User: The target is an NAD-dependent epimerase/dehydratase family protein from Lactobacillus paragasseri, possibly just one domain of it.

Target sequence: MRVLVIGGAGYIGSHAVRKLIEKGNDVVVLDSLYTGHRKAVDKKAKFYQGDIEDTNLVSKILRDENIDAVMHFAAY

Starting nanobody: QVQLQESGGGLVQPGGSLRLSCAASGSFYRISKMGWYRQDPGKGRELVALIIGDSLPFYAGSVKGRFTISRDNAKNTVYLEMSSLKPEDTAVYYCNANVLTRGFDVLDFWGQGTQVTVSS

A model of the two together, with the target as the first chain:
């Protein structure tokens, strides 16, 4: 599946990204980098910097990346 | 396994309102997204609205301002309040949920569909 991981640069989210990729998924990450770190994001994941509350950005990602599933990890 | 049970479809006049509901039940670690898709005959399913996490809604442009999605997290139930209904909203509406397992498998569950018909 193509999976959007929101909060994927955080501690828990970045681990989930790596595991999802290992399981054969295509992963797209959205993270504001408020508490997350870009370097934690697996290089195979496509990355967008932004806030989940930016509904225009999220809607564009959902459409343009043909997202099948969404995972959300709270940042803080 | 997750089961999605939909309700609330029906026949309504243009300008009318309906409320759809979808309850998720079963064995799961985490439901990360719930939402509604619809399908016209001869077309693929299109996104109508989804709710990410506990409360963040997203809408297709064609329904924004007319439909409201909400989630009761205690019941794992999602609702779609549809108002100002148009004939173009006629479709089978499907509830969808994304579930993450403890082993980091992503599972995609669908309801059986409920017919919404907007006609005078």
């Amino acid at each position: 599946m193509r999976v959007l991981v929101i909060g994927g640069a955080g501690y828990i989210g970045s681990h989930a990204v790596r595991k999802l990729i290992e399981k054969g998924n295509d992963v797209v990450v959205l993270d504001s980098l408020y508490t997350g770190h870009r370097k934690a994001v697996d290089k195979k994941a496509k990355f967008y910097q932004g806030d989940i509350e930016d509904t225009n950005l999220v809607s564009k990602i959902l459409r343009d990346e043909n997202i099948d599933a969404v995972m959300h990890f709270a940042a803080y | 396994q997750v089961q999605l049970q939909e309700s609330g479809g029906g026949l309504v006049q243009p300008g009318g309102s309906l409320r759809l509901s979808c309850a998720a039940s079963g064995s799961f670690y985490r439901i990360s997204k719930m939402g509604w898709y619809r399908q016209d005959p001869g077309k693929g399913r299109e996104l109508v609205a989804l709710i990410i996490g506990d409360s963040l809604p997203f809408y297709a442009g064609s329904v924004k301002g007319r439909f409201t999605i909400s989630r009761d997290n205690a019941k794992n139930t999602v609702y779609l309040e549809m108002s100002s209904l148009k004939p173009e909203d006629t479709a089978v509406y499907y509830c969808n949920a994304n579930v993450l397992t403890r082993g980091f498998d992503v599972l995609d569950f669908w309801g059986q569909g409920t017919q919404v018909t907007v006609s005078s």

Where is the binding site?

Model: It centers on the target strand from Ala69 to Phe73, flanked by helical residues between His15 and Lys23 and between Thr55 and Leu62. Numbering is sequential along each chain. All structures and binding effects here are computed, and none has been checked by experiment. Each design modifies the parent sequence, meaning the best one so far.

User: What does Ser32Tyr/Leu107Glu do?

Model: Binder Ser32, in CDR1, hydrogen-bonds to the backbone of target Val70 and His72 and rests against Met71, while binder Leu107 grazes target Met1. The design is far inferior by the score. It has no reliable bound position, possibly because tyrosine crowds the strand, though the swaps are not separated.

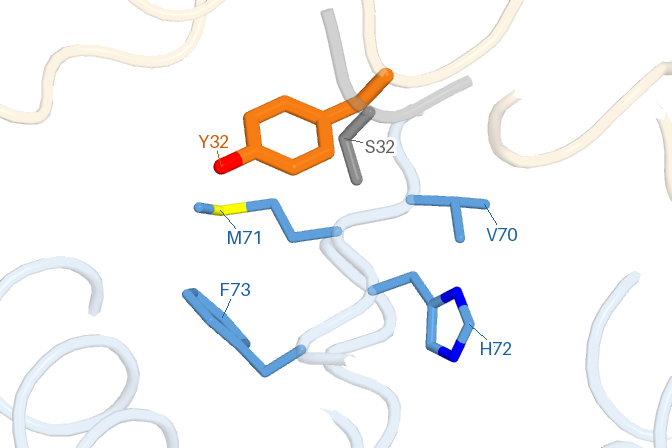
Ser32Tyr beside target Val70 to Phe73, with the old side chain gray, the new one orange and target residues blue. These views use one predicted model apiece and draw its polar contacts as dashes; the text follows the consensus of the predictions, so the two can differ.

User: What about Ser32Thr at that same strand contact?

Model: Predicted binding is much stronger, and this becomes the parent sequence. Threonine keeps the bond to target Val70 and the Met71 contact. Its added methyl may improve the fit, but the contacts do not explain the gain: the bond to target His72 disappears, as does packing elsewhere against Phe73 and Lys23.

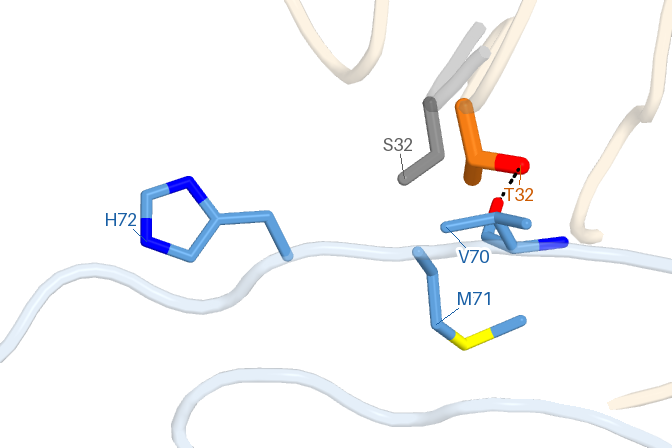
Ser32Thr with target Val70, Met71 and His72.

User: And Thr32Ala/Phe58Val?

Model: Binder Thr32 holds the strand, and Phe58 in CDR2 lies against target Ile52, Thr55 and Val58. The pair is predicted to be very damaging. Alanine still touches target Met71 but cannot bond to Val70, and the new valine meets target Val58 and Ser59. Losing either the hydroxyl or the broad ring could be responsible.

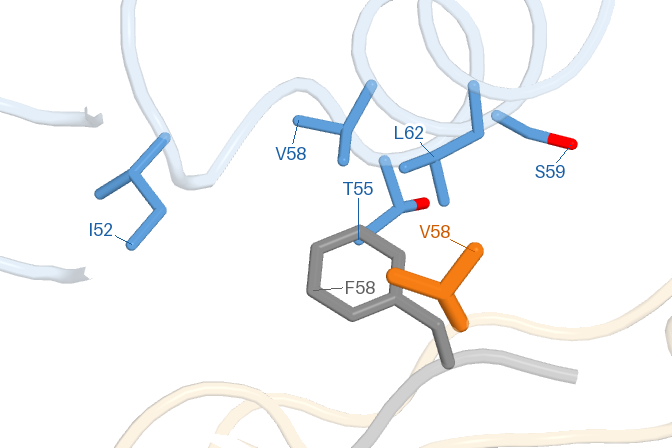
Phe58Val with target Ile52, Thr55, Val58, Ser59 and Leu62.

User: How does Leu107Phe fare?

Model: This CDR3 leucine only brushes target Met1. The swap is predicted to be tolerated, with little change, and is not kept. Phenylalanine makes the same marginal contact, so its ring probably has little to bury.

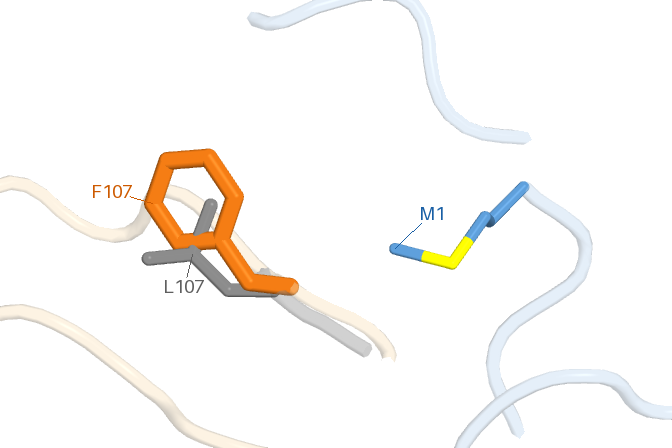
Leu107Phe near target Met1.

User: What happens with Arg30Ser/Gly103Asp/Phe104Asp?

Model: Binder Arg30 bonds to the target His72 backbone, Gly103 skims target Lys23, and Phe104 covers target His15, Ala16 and Lys19. Predicted binding is much weaker. Ser30 has no lasting contact and Asp104 retains only target Lys19, although the Asp103 backbone bonds to target Lys23 and binder Val106 reaches target Leu20. Stripping the ring from the helix is one plausible cause.

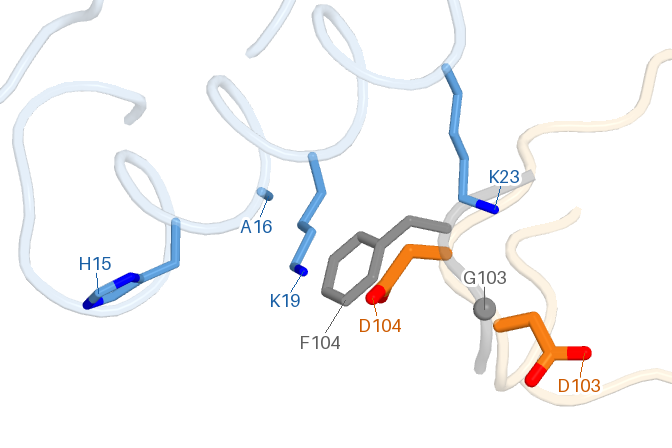
Phe104Asp and Gly103Asp with target His15, Ala16, Lys19 and Lys23.

User: And Asn98Ala/Asp108Val?

Model: Binder Asn98 touches target Ala69 and bonds to the Val70 backbone, while binder Asp108 hardly reaches target Met1 and Asp68. These swaps are predicted to weaken binding greatly. Ala98 keeps the packing but loses the bond. Val108 settles against target Met1 and Asp68, yet binder Val106 leaves target Met1 and Met71. The new contacts may not repay those losses.

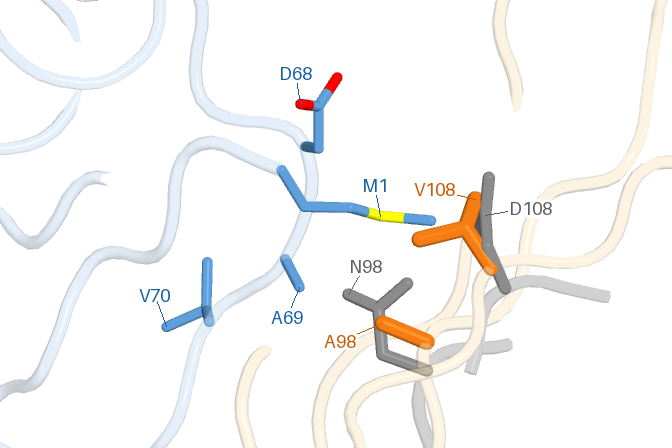
Asn98Ala/Asp108Val with target Met1, Asp68, Ala69 and Val70.

User: What about Ile52Glu in the binder?

Model: That CDR2 isoleucine sits against target Val70. The design is far inferior by the score. Glutamate touches target Val70, Met71 and His72 and bonds to the His72 backbone, while binder Leu56 shifts from target Ile52 to Glu53. Partly burying a charge in a nonpolar spot probably costs more than the added contacts return.

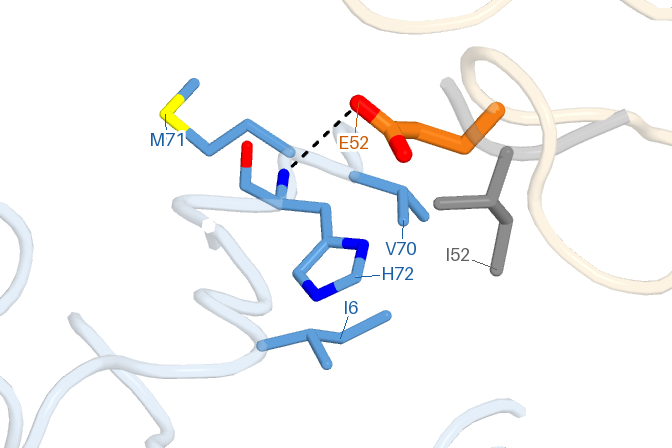
Ile52Glu with target Ile6, Val70, Met71 and His72.

User: How about Tyr29Asp/Arg30Trp?

Model: Binder Tyr29 has no consistent partner, and Arg30 bonds to the target His72 backbone. The pair is predicted to be advantageous and joins the parent sequence. Asp29 also lacks a partner, but Trp30 lies against target Phe73. That aromatic contact is the likelier explanation, although neither swap appears alone.

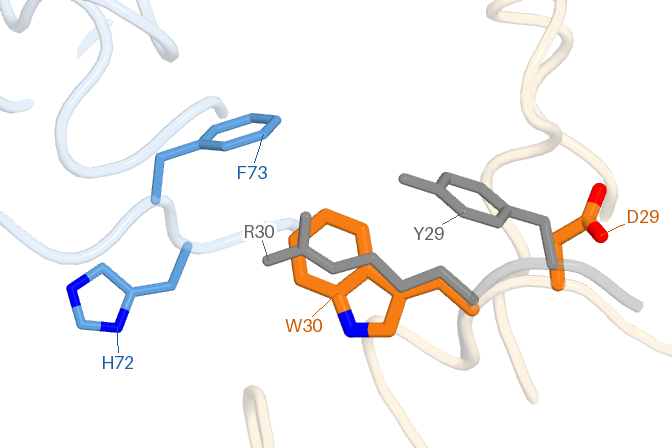
Tyr29Asp/Arg30Trp with target His72 and Phe73.

User: What does Leu100Pro/Phe104Tyr do?

Model: Binder Leu100 rests on target Met71, and Phe104 on target Ala16 and Lys19. Predicted binding is far weaker. Tyrosine keeps those helix contacts and adds target His15, but proline scarcely reaches Met71, and binder Trp30 and Thr32 lose their packing on the strand. Proline restricts the backbone and may reshape CDR3, though tyrosine could contribute too.

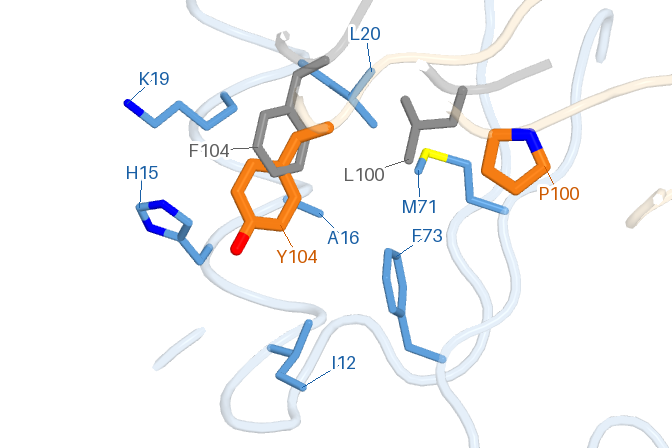
Leu100Pro/Phe104Tyr with target residues including His15, Ala16, Lys19 and Met71.

User: And Leu100Glu alone, replacing the leucine on target Met71?

Model: It is predicted to be highly damaging. No dependable bound arrangement emerges. The target surface around Met71 is nonpolar and probably cannot compensate a carboxylate for the water it must shed.

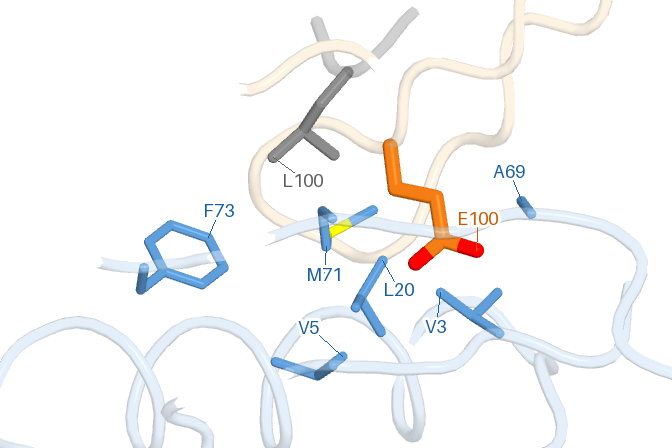
Leu100Glu, overlaid on the parent sequence's pose, with target Val3, Val5, Leu20, Ala69, Met71 and Phe73.

User: What about Gly103Glu/Asp108Asn?

Model: Binder Gly103 lightly touches target Lys23, and Asp108 now rests on target Met1. Predicted binding is about the same, so the parent sequence stays. Asn108 keeps that contact, and Glu103 bonds to target Lys23 through its backbone, which suggests the added acidic side chain contributes little.

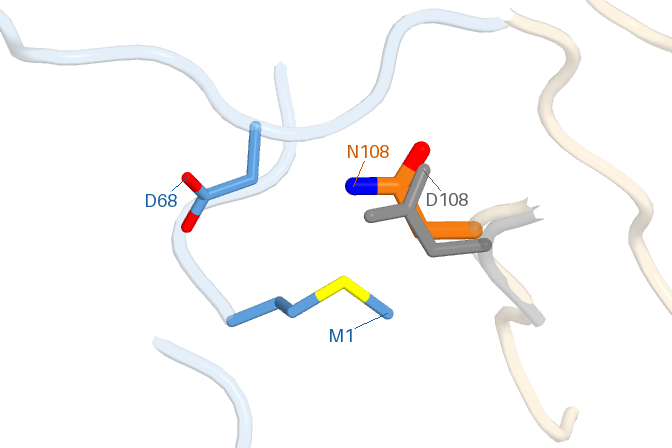
Asp108Asn with target Met1 and Asp68.

User: And Lys33Ala/Leu56Phe/Asp108Asn?

Model: Binder Lys33, Leu56 and Asp108 contact target Val70, Ile52 and Met1, respectively. The design is superior by the score and becomes the parent sequence. Ala33 only grazes target Val70, Phe56 spans target Ile52 and His72, and Asn108 bonds to the target Asp68 backbone. Binder Leu50 also gains target Leu62. Broader packing and the new bond may both help, but no single swap can be credited.

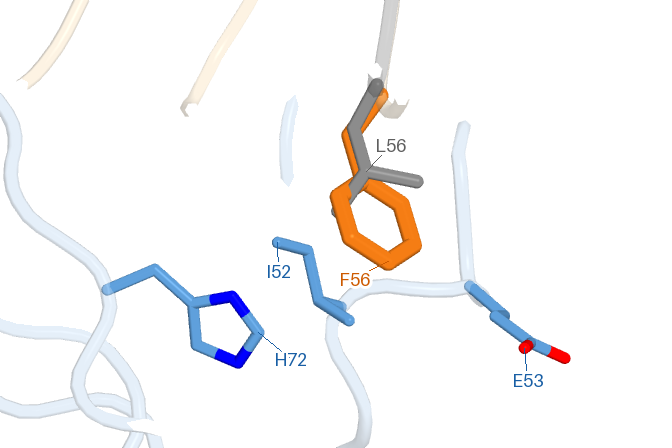
Leu56Phe with target Ile52, Glu53 and His72.

User: How does Trp30Asn/Ala33Arg fare?

Model: Binder Trp30 leans on target Phe73, while Ala33 just reaches target Val70. The swaps are predicted to weaken binding sharply. Asn30 makes no stable contact, Arg33 presses on target Val70, and binder Asn108 loses its bond to target Asp68. The missing ring, the bulky arginine or both could account for it.

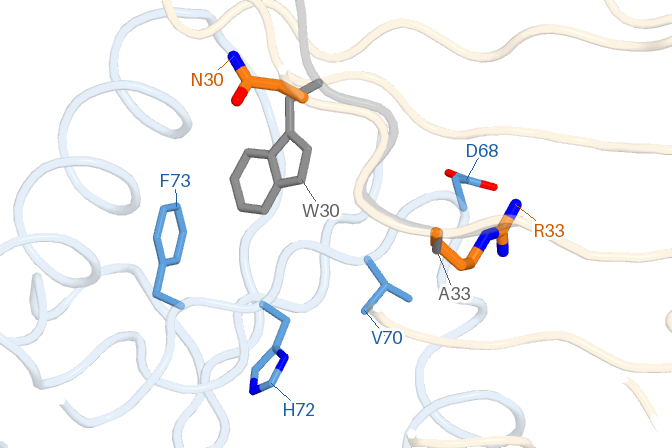
Trp30Asn/Ala33Arg with target Asp68, Val70, His72 and Phe73.

User: What does Thr32Leu do?

Model: Binder Thr32 bonds to the target Val70 backbone and nestles against Met71. The design is far inferior by the score, and its placement on the target is uncertain. Leucine is larger and lacks the hydroxyl. Together with the tyrosine and alanine designs, this suggests a tight space that suits a small hydrogen-bonding side chain.

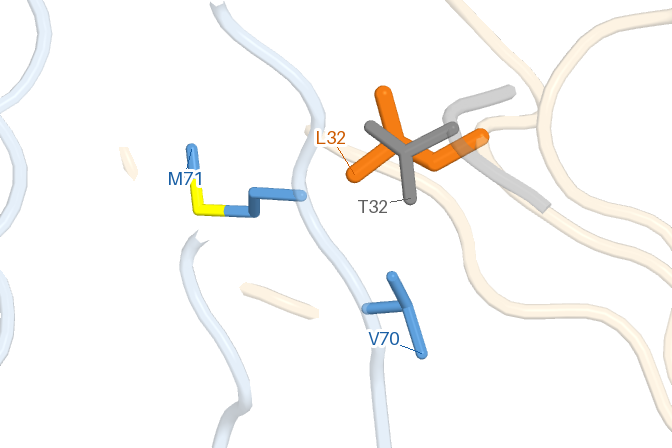
Thr32Leu with target Val70 and Met71.

User: And Ala33Tyr/Phe104Ile?

Model: Binder Ala33 sits at the edge of target Val70, and Phe104 covers target Ala16 and Lys19. The pair is predicted to be severely damaging. Without a trustworthy complex, the new contacts are unknown. Tyrosine might crowd the strand, or branched isoleucine might fit the helix less well than a flat ring.

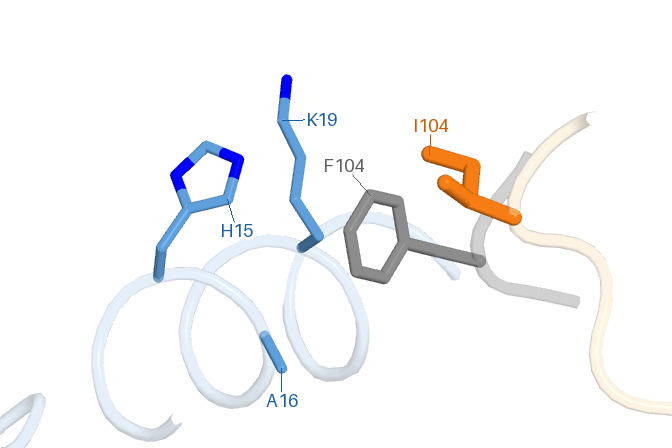
Phe104Ile, overlaid on the parent sequence's pose, with target His15, Ala16 and Lys19.

User: What about Leu50Lys/Gly103Phe?

Model: Binder Leu50 meets target Leu62, and Gly103 skims target Lys23. Predicted binding is much weaker. Lys50 only brushes target Val70, and Phe103 gains no real hold on target Lys23. Binder Phe58 also loses target Leu62, and Trp30 loses target Phe73. The lysine's charge may disrupt a nonpolar cluster, though replacing a flexible glycine could also matter.

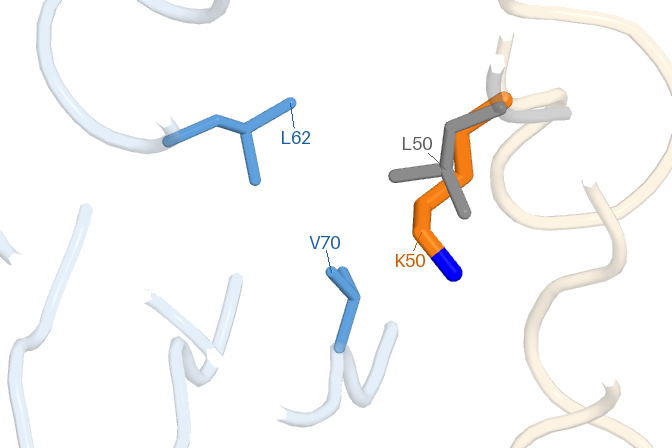
Leu50Lys with target Leu62 and Val70.

User: Which design is best overall?

Model: The one carrying Tyr29Asp/Arg30Trp/Ser32Thr/Lys33Ala/Leu56Phe/Asp108Asn. Its predicted binding is much stronger than the starting nanobody's, and its interface is modeled with confidence.

Final sequence: QVQLQESGGGLVQPGGSLRLSCAASGSFDWITAMGWYRQDPGKGRELVALIIGDSFPFYAGSVKGRFTISRDNAKNTVYLEMSSLKPEDTAVYYCNANVLTRGFDVLNFWGQGTQVTVSS

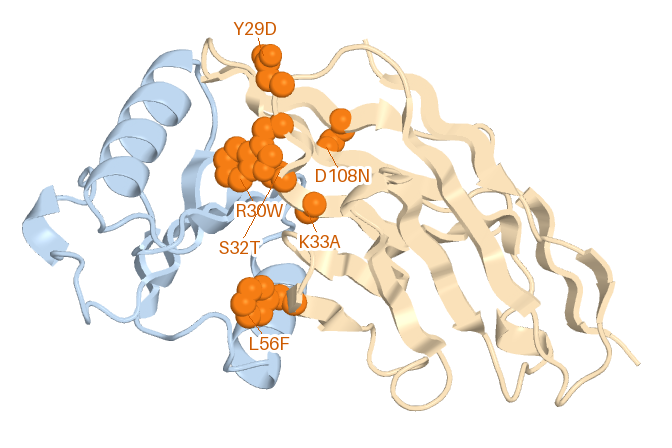
The final complex, with the target pale blue, the binder pale orange and side chains that differ from the start as orange spheres.

User: What does this target want from a binder?

Model: The predictions favor hydrogen bonds to the strand's backbone, surrounded by nonpolar packing. Binder Thr32 and Asn98 both bond to target Val70, and Asn108 to target Asp68. Threonine at 32 has the clearest support, since its gain comes from a single swap.

Around those bonds, the models favor aliphatic binder side chains: Leu50 on target Leu62, Ile52 on target Val70, Leu100 on target Met71, and Val106 on target Met1 and Val3. Aromatic rings cover the flanks, with Trp30 on target Phe73, Phe56 on target Ile52 and His72, Phe58 on target Thr55, Val58 and Leu62, and Phe104 on target Ala16 and Lys19, though their support comes from combined swaps. Binder Asp105 adds a salt bridge to target Lys23.

The predictions argue against glutamate at binder positions 52 and 100 and against bulk at 32. Less directly, they disfavor lysine at 50, proline at 100, large residues at 33, and removing the aromatic rings or the bonds to target Val70. Extra contacts appear to help only when their chemistry matches the surface.